# Fitting a minibinder to a hydrogenase maturation protease

The surface in question belongs to a hydrogenase maturation protease from a Myxococcales bacterium. It combines leucine-rich helical segments, neighboring loops and several acidic side chains, and a 94-residue minibinder covers it mainly with its first and third helices.

The target, possibly one domain of the protein: MSLKIVGLGHVARGDDGVGLRVIEALRVQQLPADVSLLCASDGAALLELLEPESGFVLVDAVADPEHIGRLHILEPAALRVGAGPARRSGTSSHALGVAESLGIALALEQVDARRVKLLGVGIDPARCRSLCTELSPEVRAAIAPASLEAVRIAARLRSH

The starting binder: MRKKGEEFKFSEQDVLIIKKVIERAFGYKVRTKDAEKVVKALEVLFNEYGYENPQEVIEELIEALKEARNVSSRREKERILEDFVRRMKRRKRR

All structures and effects on binding described here come from computer prediction, with no laboratory testing. Each round mutates the parent sequence, meaning the best binder so far, and is compared with it.

## Helix 1 and the central leucine

What does F8L+D14W+I58H do in round 1? Predicted affinity falls sharply, and the model cannot place the binder reliably. In the parent sequence, binder D14 hydrogen-bonds to the backbone of target L96, while binder I58 lies against target L96 and I104. Disturbing either could be costly, but the effects cannot be separated.

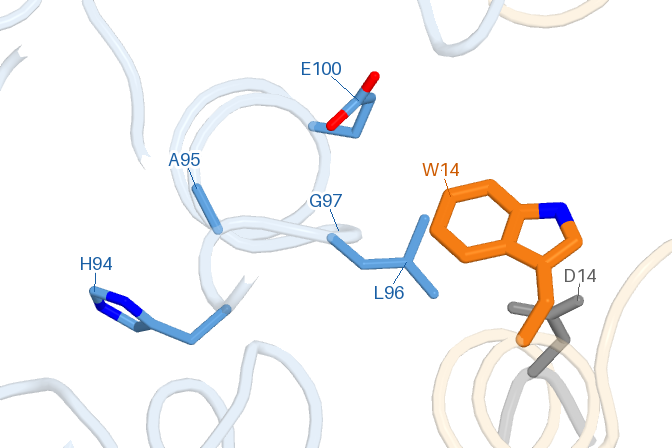
D14W beside target H94, A95, L96 and E100, with the old side chain gray, the new one orange and target residues blue. Each close-up shows one of several predicted models, with close polar atoms joined by dashes; the text counts only contacts that most of the models share.

And D14G alone, in round 2? It is predicted to destabilize the complex greatly, leaving the binding mode uncertain. Glycine cannot reproduce the aspartate's fit against target A95 and L96, and its flexibility may also loosen helix 1.

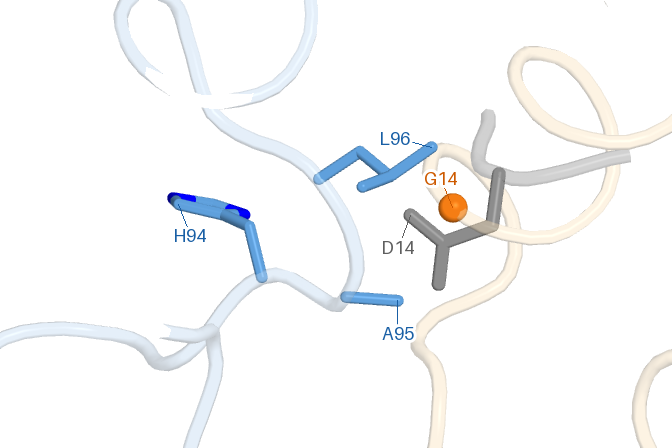
D14G with target H94, A95 and L96.

How does I17W fare in round 3? Predicted affinity drops steeply, with no dependable placement. The binder's isoleucine sits against target G43, A44 and L96, a close approach that probably leaves too little room for an indole ring.

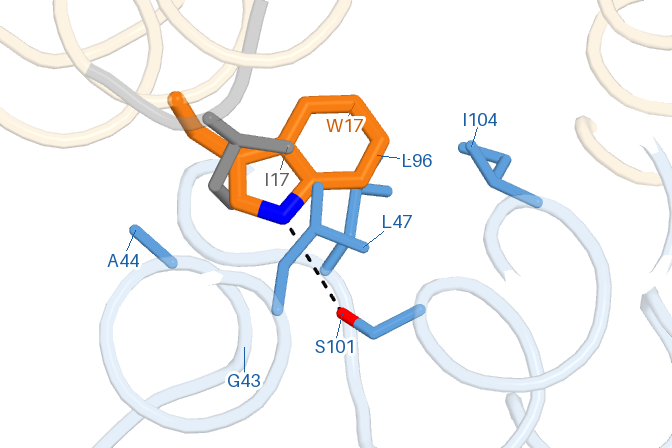
I17W among target G43, A44, L47 and L96.

What follows from R24T+E59Q+R69H in round 4? Predicted affinity falls, and the docking is uncertain. In the parent sequence, binder R24 hydrogen-bonds to the backbone of target L47 and L50, and binder R69 to that of target L108. Shorter replacements may not reach, though neither is tested alone.

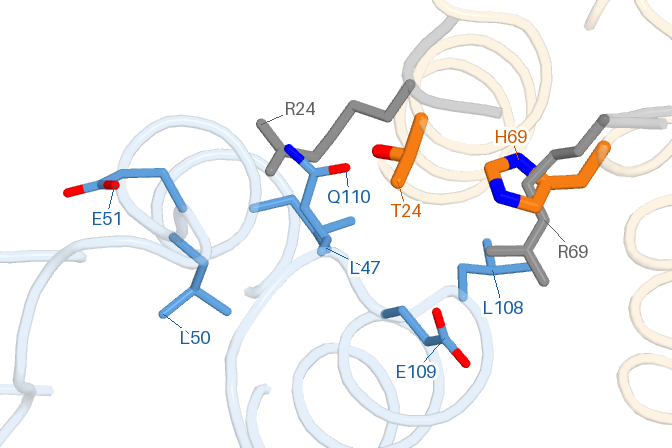
R24T and R69H near target L47, L50, L108 and Q110.

What about L16M+I17M+R24K, all on helix 1, in round 5? The set is predicted to destabilize the complex and yields no trustworthy arrangement. Flexible methionine may fit against target G43 and A44 less well than the binder's branched I17, but the cause is not isolated.

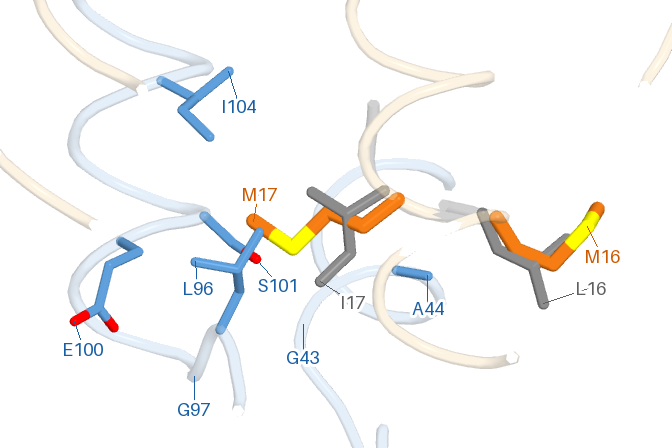
I17M and L16M near target G43, A44 and L96.

## Helix 3 and its surroundings

What happens with Q55F, on helix 3, in round 6? Predicted affinity rises. The binder's glutamine only grazes target L96 and E100, whereas phenylalanine rests against target V81, E100 and I104. Burying this largely nonpolar surface plausibly outweighs the loss of binder K66's hydrogen bond to target A107. Q55F joins the parent sequence.

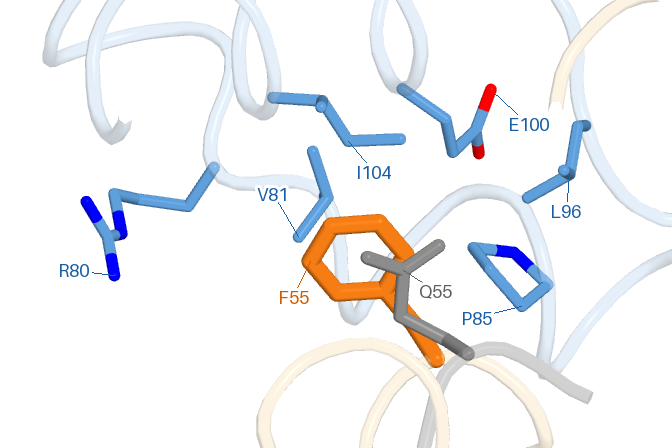
Q55F beside target V81, L96, E100 and I104.

Where does F8A+I17R+F55I lead in round 7? To a large fall in predicted affinity, without a reliable structure. The binder gives up aromatic rings that meet target A95 and V81, and gains a long, charged side chain where I17 meets target G43 and A44. Any of these could contribute.

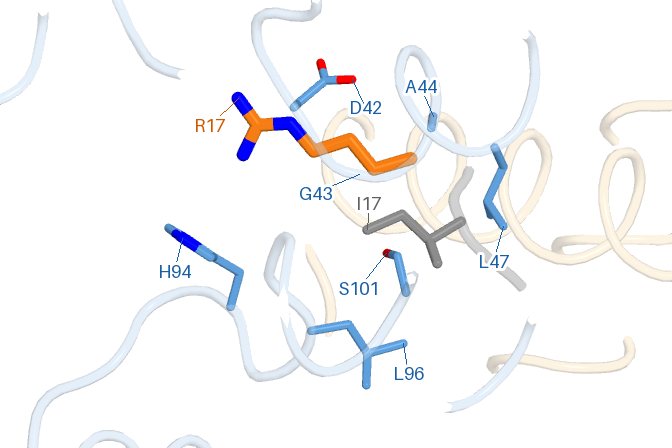
I17R near target G43, A44 and L96, with the variant laid onto the earlier design's pose.

How about S11N+F55D+M88F in round 8? Together they are predicted to destabilize the complex. Binder D55 loses the ring's contacts with target V81 and I104 and brings a negative charge close to target E100, making repulsion a likely factor. Binder N11 also lacks serine's hydrogen bond to target S93, while binder position 88 stays off the interface.

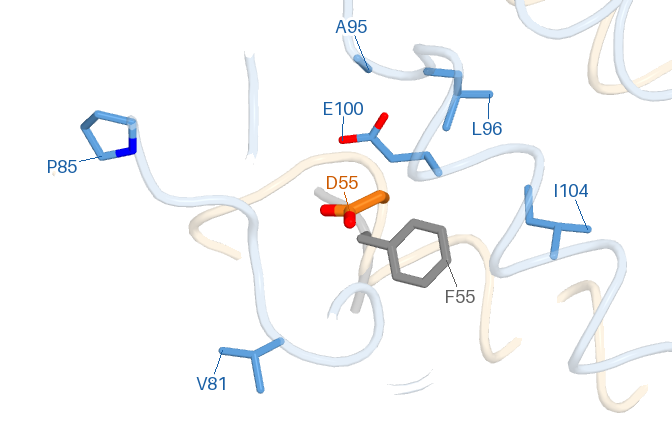
F55D near target V81, E100 and I104.

## Along the face of helix 1

What does L16A+I17V+R24K bring in round 9? Predicted affinity rises substantially. Binder V17 still meets target G43, A44 and L96, and binder K24 keeps the backbone hydrogen bonds to target L47 and L50. Binder A16 just brushes target A44, and binder F10 gains contact with target L96. Smaller side chains may let the helix seat better, but these modest differences do not fully explain the gain. All three mutations carry forward.

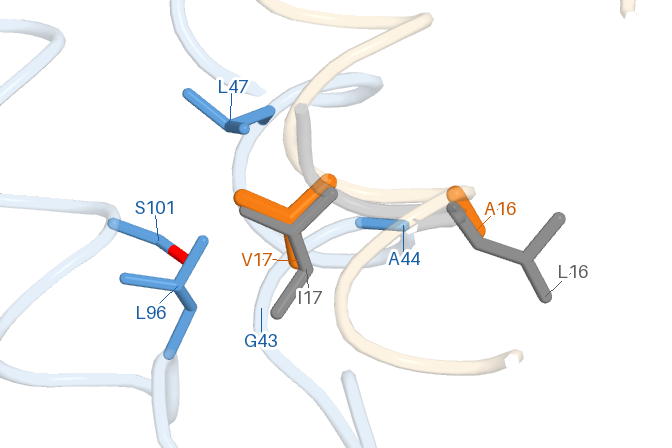
I17V and L16A opposite target G43, A44 and L96.

What is the effect of K20V in round 10? Predicted affinity is essentially unchanged. Valine still touches target L47 and E48 but cannot form lysine's salt bridge with E48. Binder K29 pairs with that glutamate instead, which may compensate. The parent sequence keeps K20.

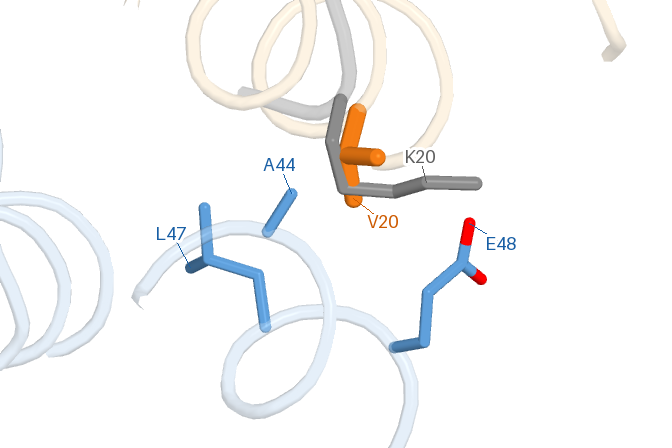
K20V beside target A44, L47 and E48.

How does S11D+Q13F+L42F turn out in round 11? It is predicted to destabilize the complex severely. Binder D11 gains a hydrogen bond to target H94, but F13 loses the glutamine's bond to that histidine and its contact with target D42. Binder F10 and F55 also lose touch with target L96 and I104, respectively. Binder F42 makes no lasting target contact, so any effect is probably indirect.

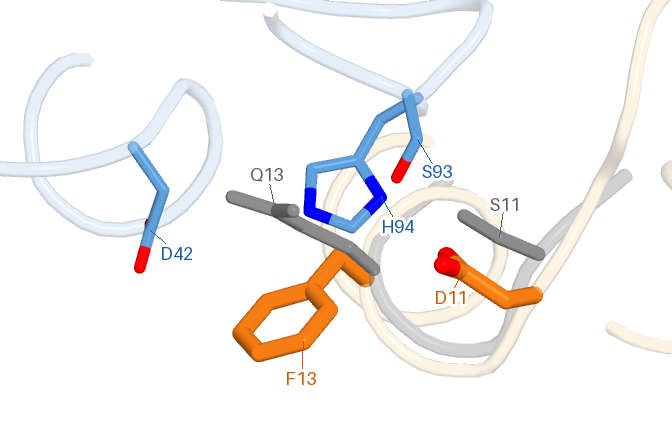
Q13F and S11D around target D42, S93 and H94.

What comes of A25V in round 12? Predicted affinity falls a long way. The binder shifts, its valine only skims target L108, and its K24 loses the backbone hydrogen bonds to target L47 and L50. In this setting, the extra bulk appears to push helix 1 out of position.

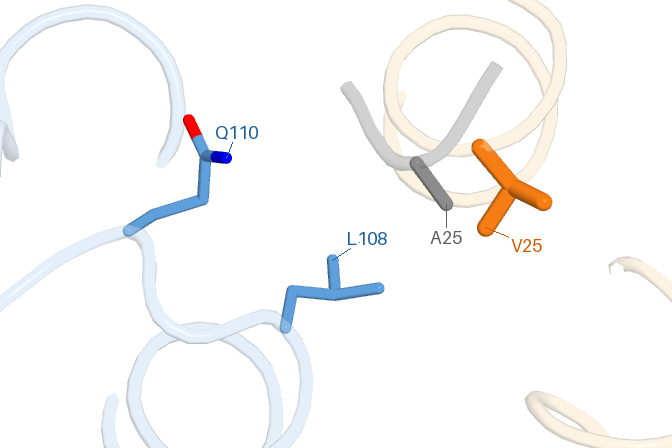
A25V near target L108 and Q110.

And V17S+L65F+R69H, in round 13? A large destabilization is predicted, with the binder's position unresolved. Serine puts a polar group where binder V17 meets a nonpolar patch. The other mutations alter binder residues that contact target L108, so the blame cannot be assigned.

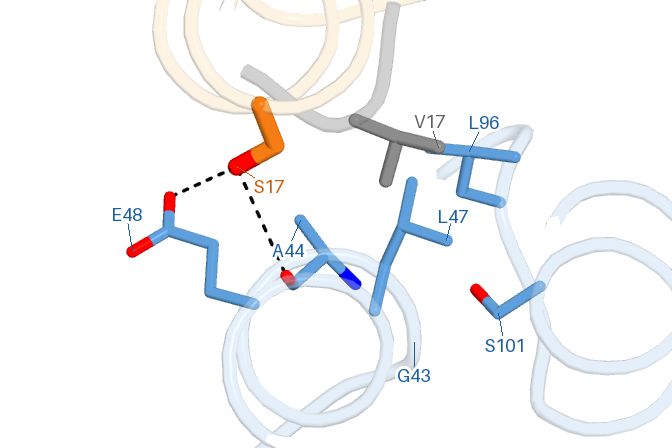
V17S facing target G43, A44 and L96.

What does S11D+V21A+A25V do in round 14? It is predicted to stabilize the complex. Binder D11 hydrogen-bonds to target H94, binder A21 draws back from target L47 and I104, and binder V25 now sits against target L108.

A25V does badly alone, so context matters. Positions 21 and 25 are one helical turn apart, and shrinking one may make room for enlarging the other, although D11 could also help. All three enter the parent sequence.

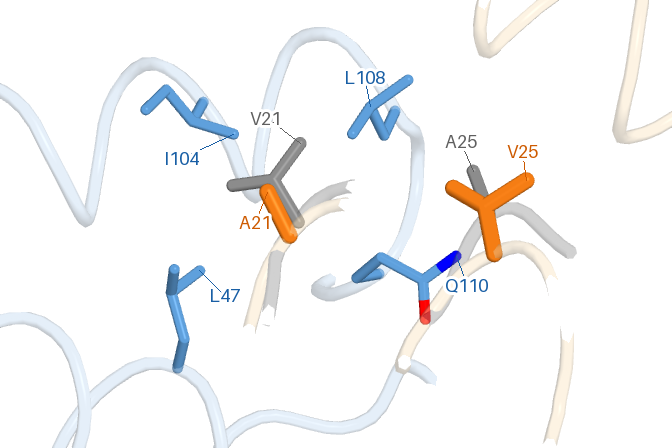
V21A and A25V opposite target L47, I104 and L108.

## The N-terminal loop and the helical core

What results from F8V, in the binder's N-terminal loop, in round 15? Predicted affinity drops heavily. Valine still touches target A95, but the binder moves and its F55 loses contact with target V81 and I104. The F8 ring may help hold the orientation that helix 3 needs.

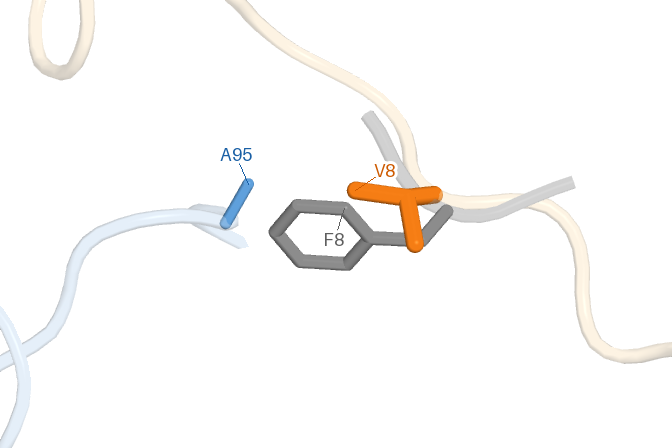
F8V beside target A95, with the old binder laid onto the new pose.

How does A21L fare in round 16? Predicted affinity falls, even though leucine makes fuller contact with target L47 and I104 than alanine does. The contacts alone do not explain this, but crowding next to binder V25 would agree with rounds 12 and 14.

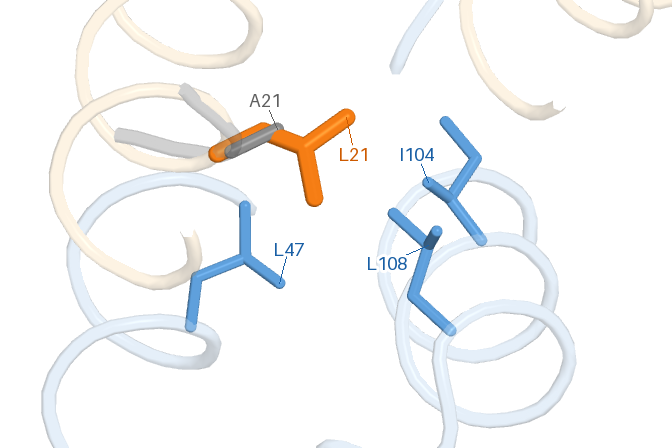
A21L near target L47, I104 and L108.

What of V17A+K20E+L65N in round 17? The combination is predicted to destabilize the complex markedly, and no credible placement emerges. Binder positions 17 and 65 lose nonpolar bulk facing target L96 and L108, respectively. Binder E20 also replaces a salt-bridge partner of target E48 with a like charge. Their separate costs are unknown.

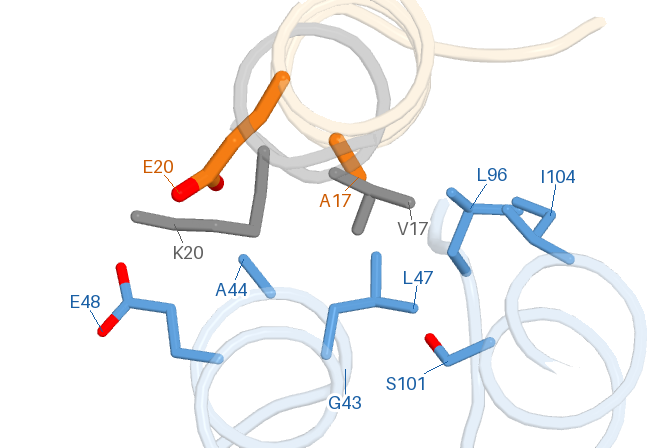
V17A and K20E near target G43, A44, E48 and L96.

What happens with F10L+D14W+V17Y in round 18? Predicted affinity plunges, and the model settles on no clear binding mode. All three binder positions border target L96 in the parent sequence. Tryptophan cannot accept hydrogen bonds as D14 does, and tyrosine may crowd position 17, as inferred for tryptophan in round 3.

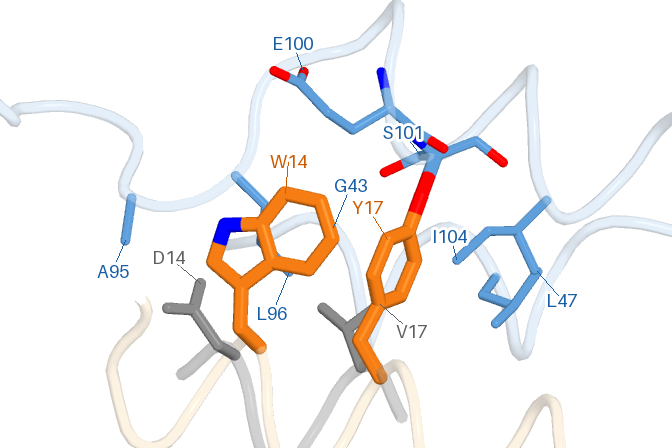
V17Y and D14W around target G43, A95 and L96.

## What this target wants from a binder

The best design is that of round 14, carrying S11D+L16A+I17V+V21A+R24K+A25V+Q55F. Its predicted affinity is far above that of the start, and its interface is modelled with confidence.

The final binder: MRKKGEEFKFDEQDVAVIKKAIEKVFGYKVRTKDAEKVVKALEVLFNEYGYENPFEVIEELIEALKEARNVSSRREKERILEDFVRRMKRRKRR

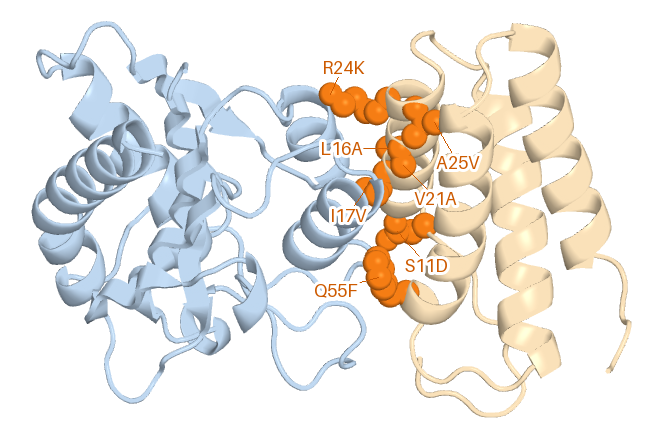
The whole final complex, with the target pale blue, the binder pale orange and side chains that differ from the start as orange spheres.

The predictions favor a close nonpolar fit around target A95 and L96, supplied by binder F8, F10, V17, I18 and I58. Position 17 suits a compact, branched side chain, and position 55 an aromatic ring against target V81 and I104. Binder I62, L65 and V25 extend the cover across target I104, A107 and L108, with V25 favored in the company of a small residue at 21.

Among polar contacts, the predictions favor keeping binder D14 against the backbone of target A95 and L96. The best design also has D11 and Q13 bonding to target H94, and long, basic K24 and R69 reaching the target backbone at L47/L50 and L108, respectively, though their individual contributions are untested. The salt bridge from binder K20 appears replaceable.

The predictions argue against glycine at binder position 14, a large ring at 17, valine in place of F8, and bulk at both 21 and 25. Acidic residues facing target E48 or E100 also look unfavorable, although that evidence comes only from combined mutations.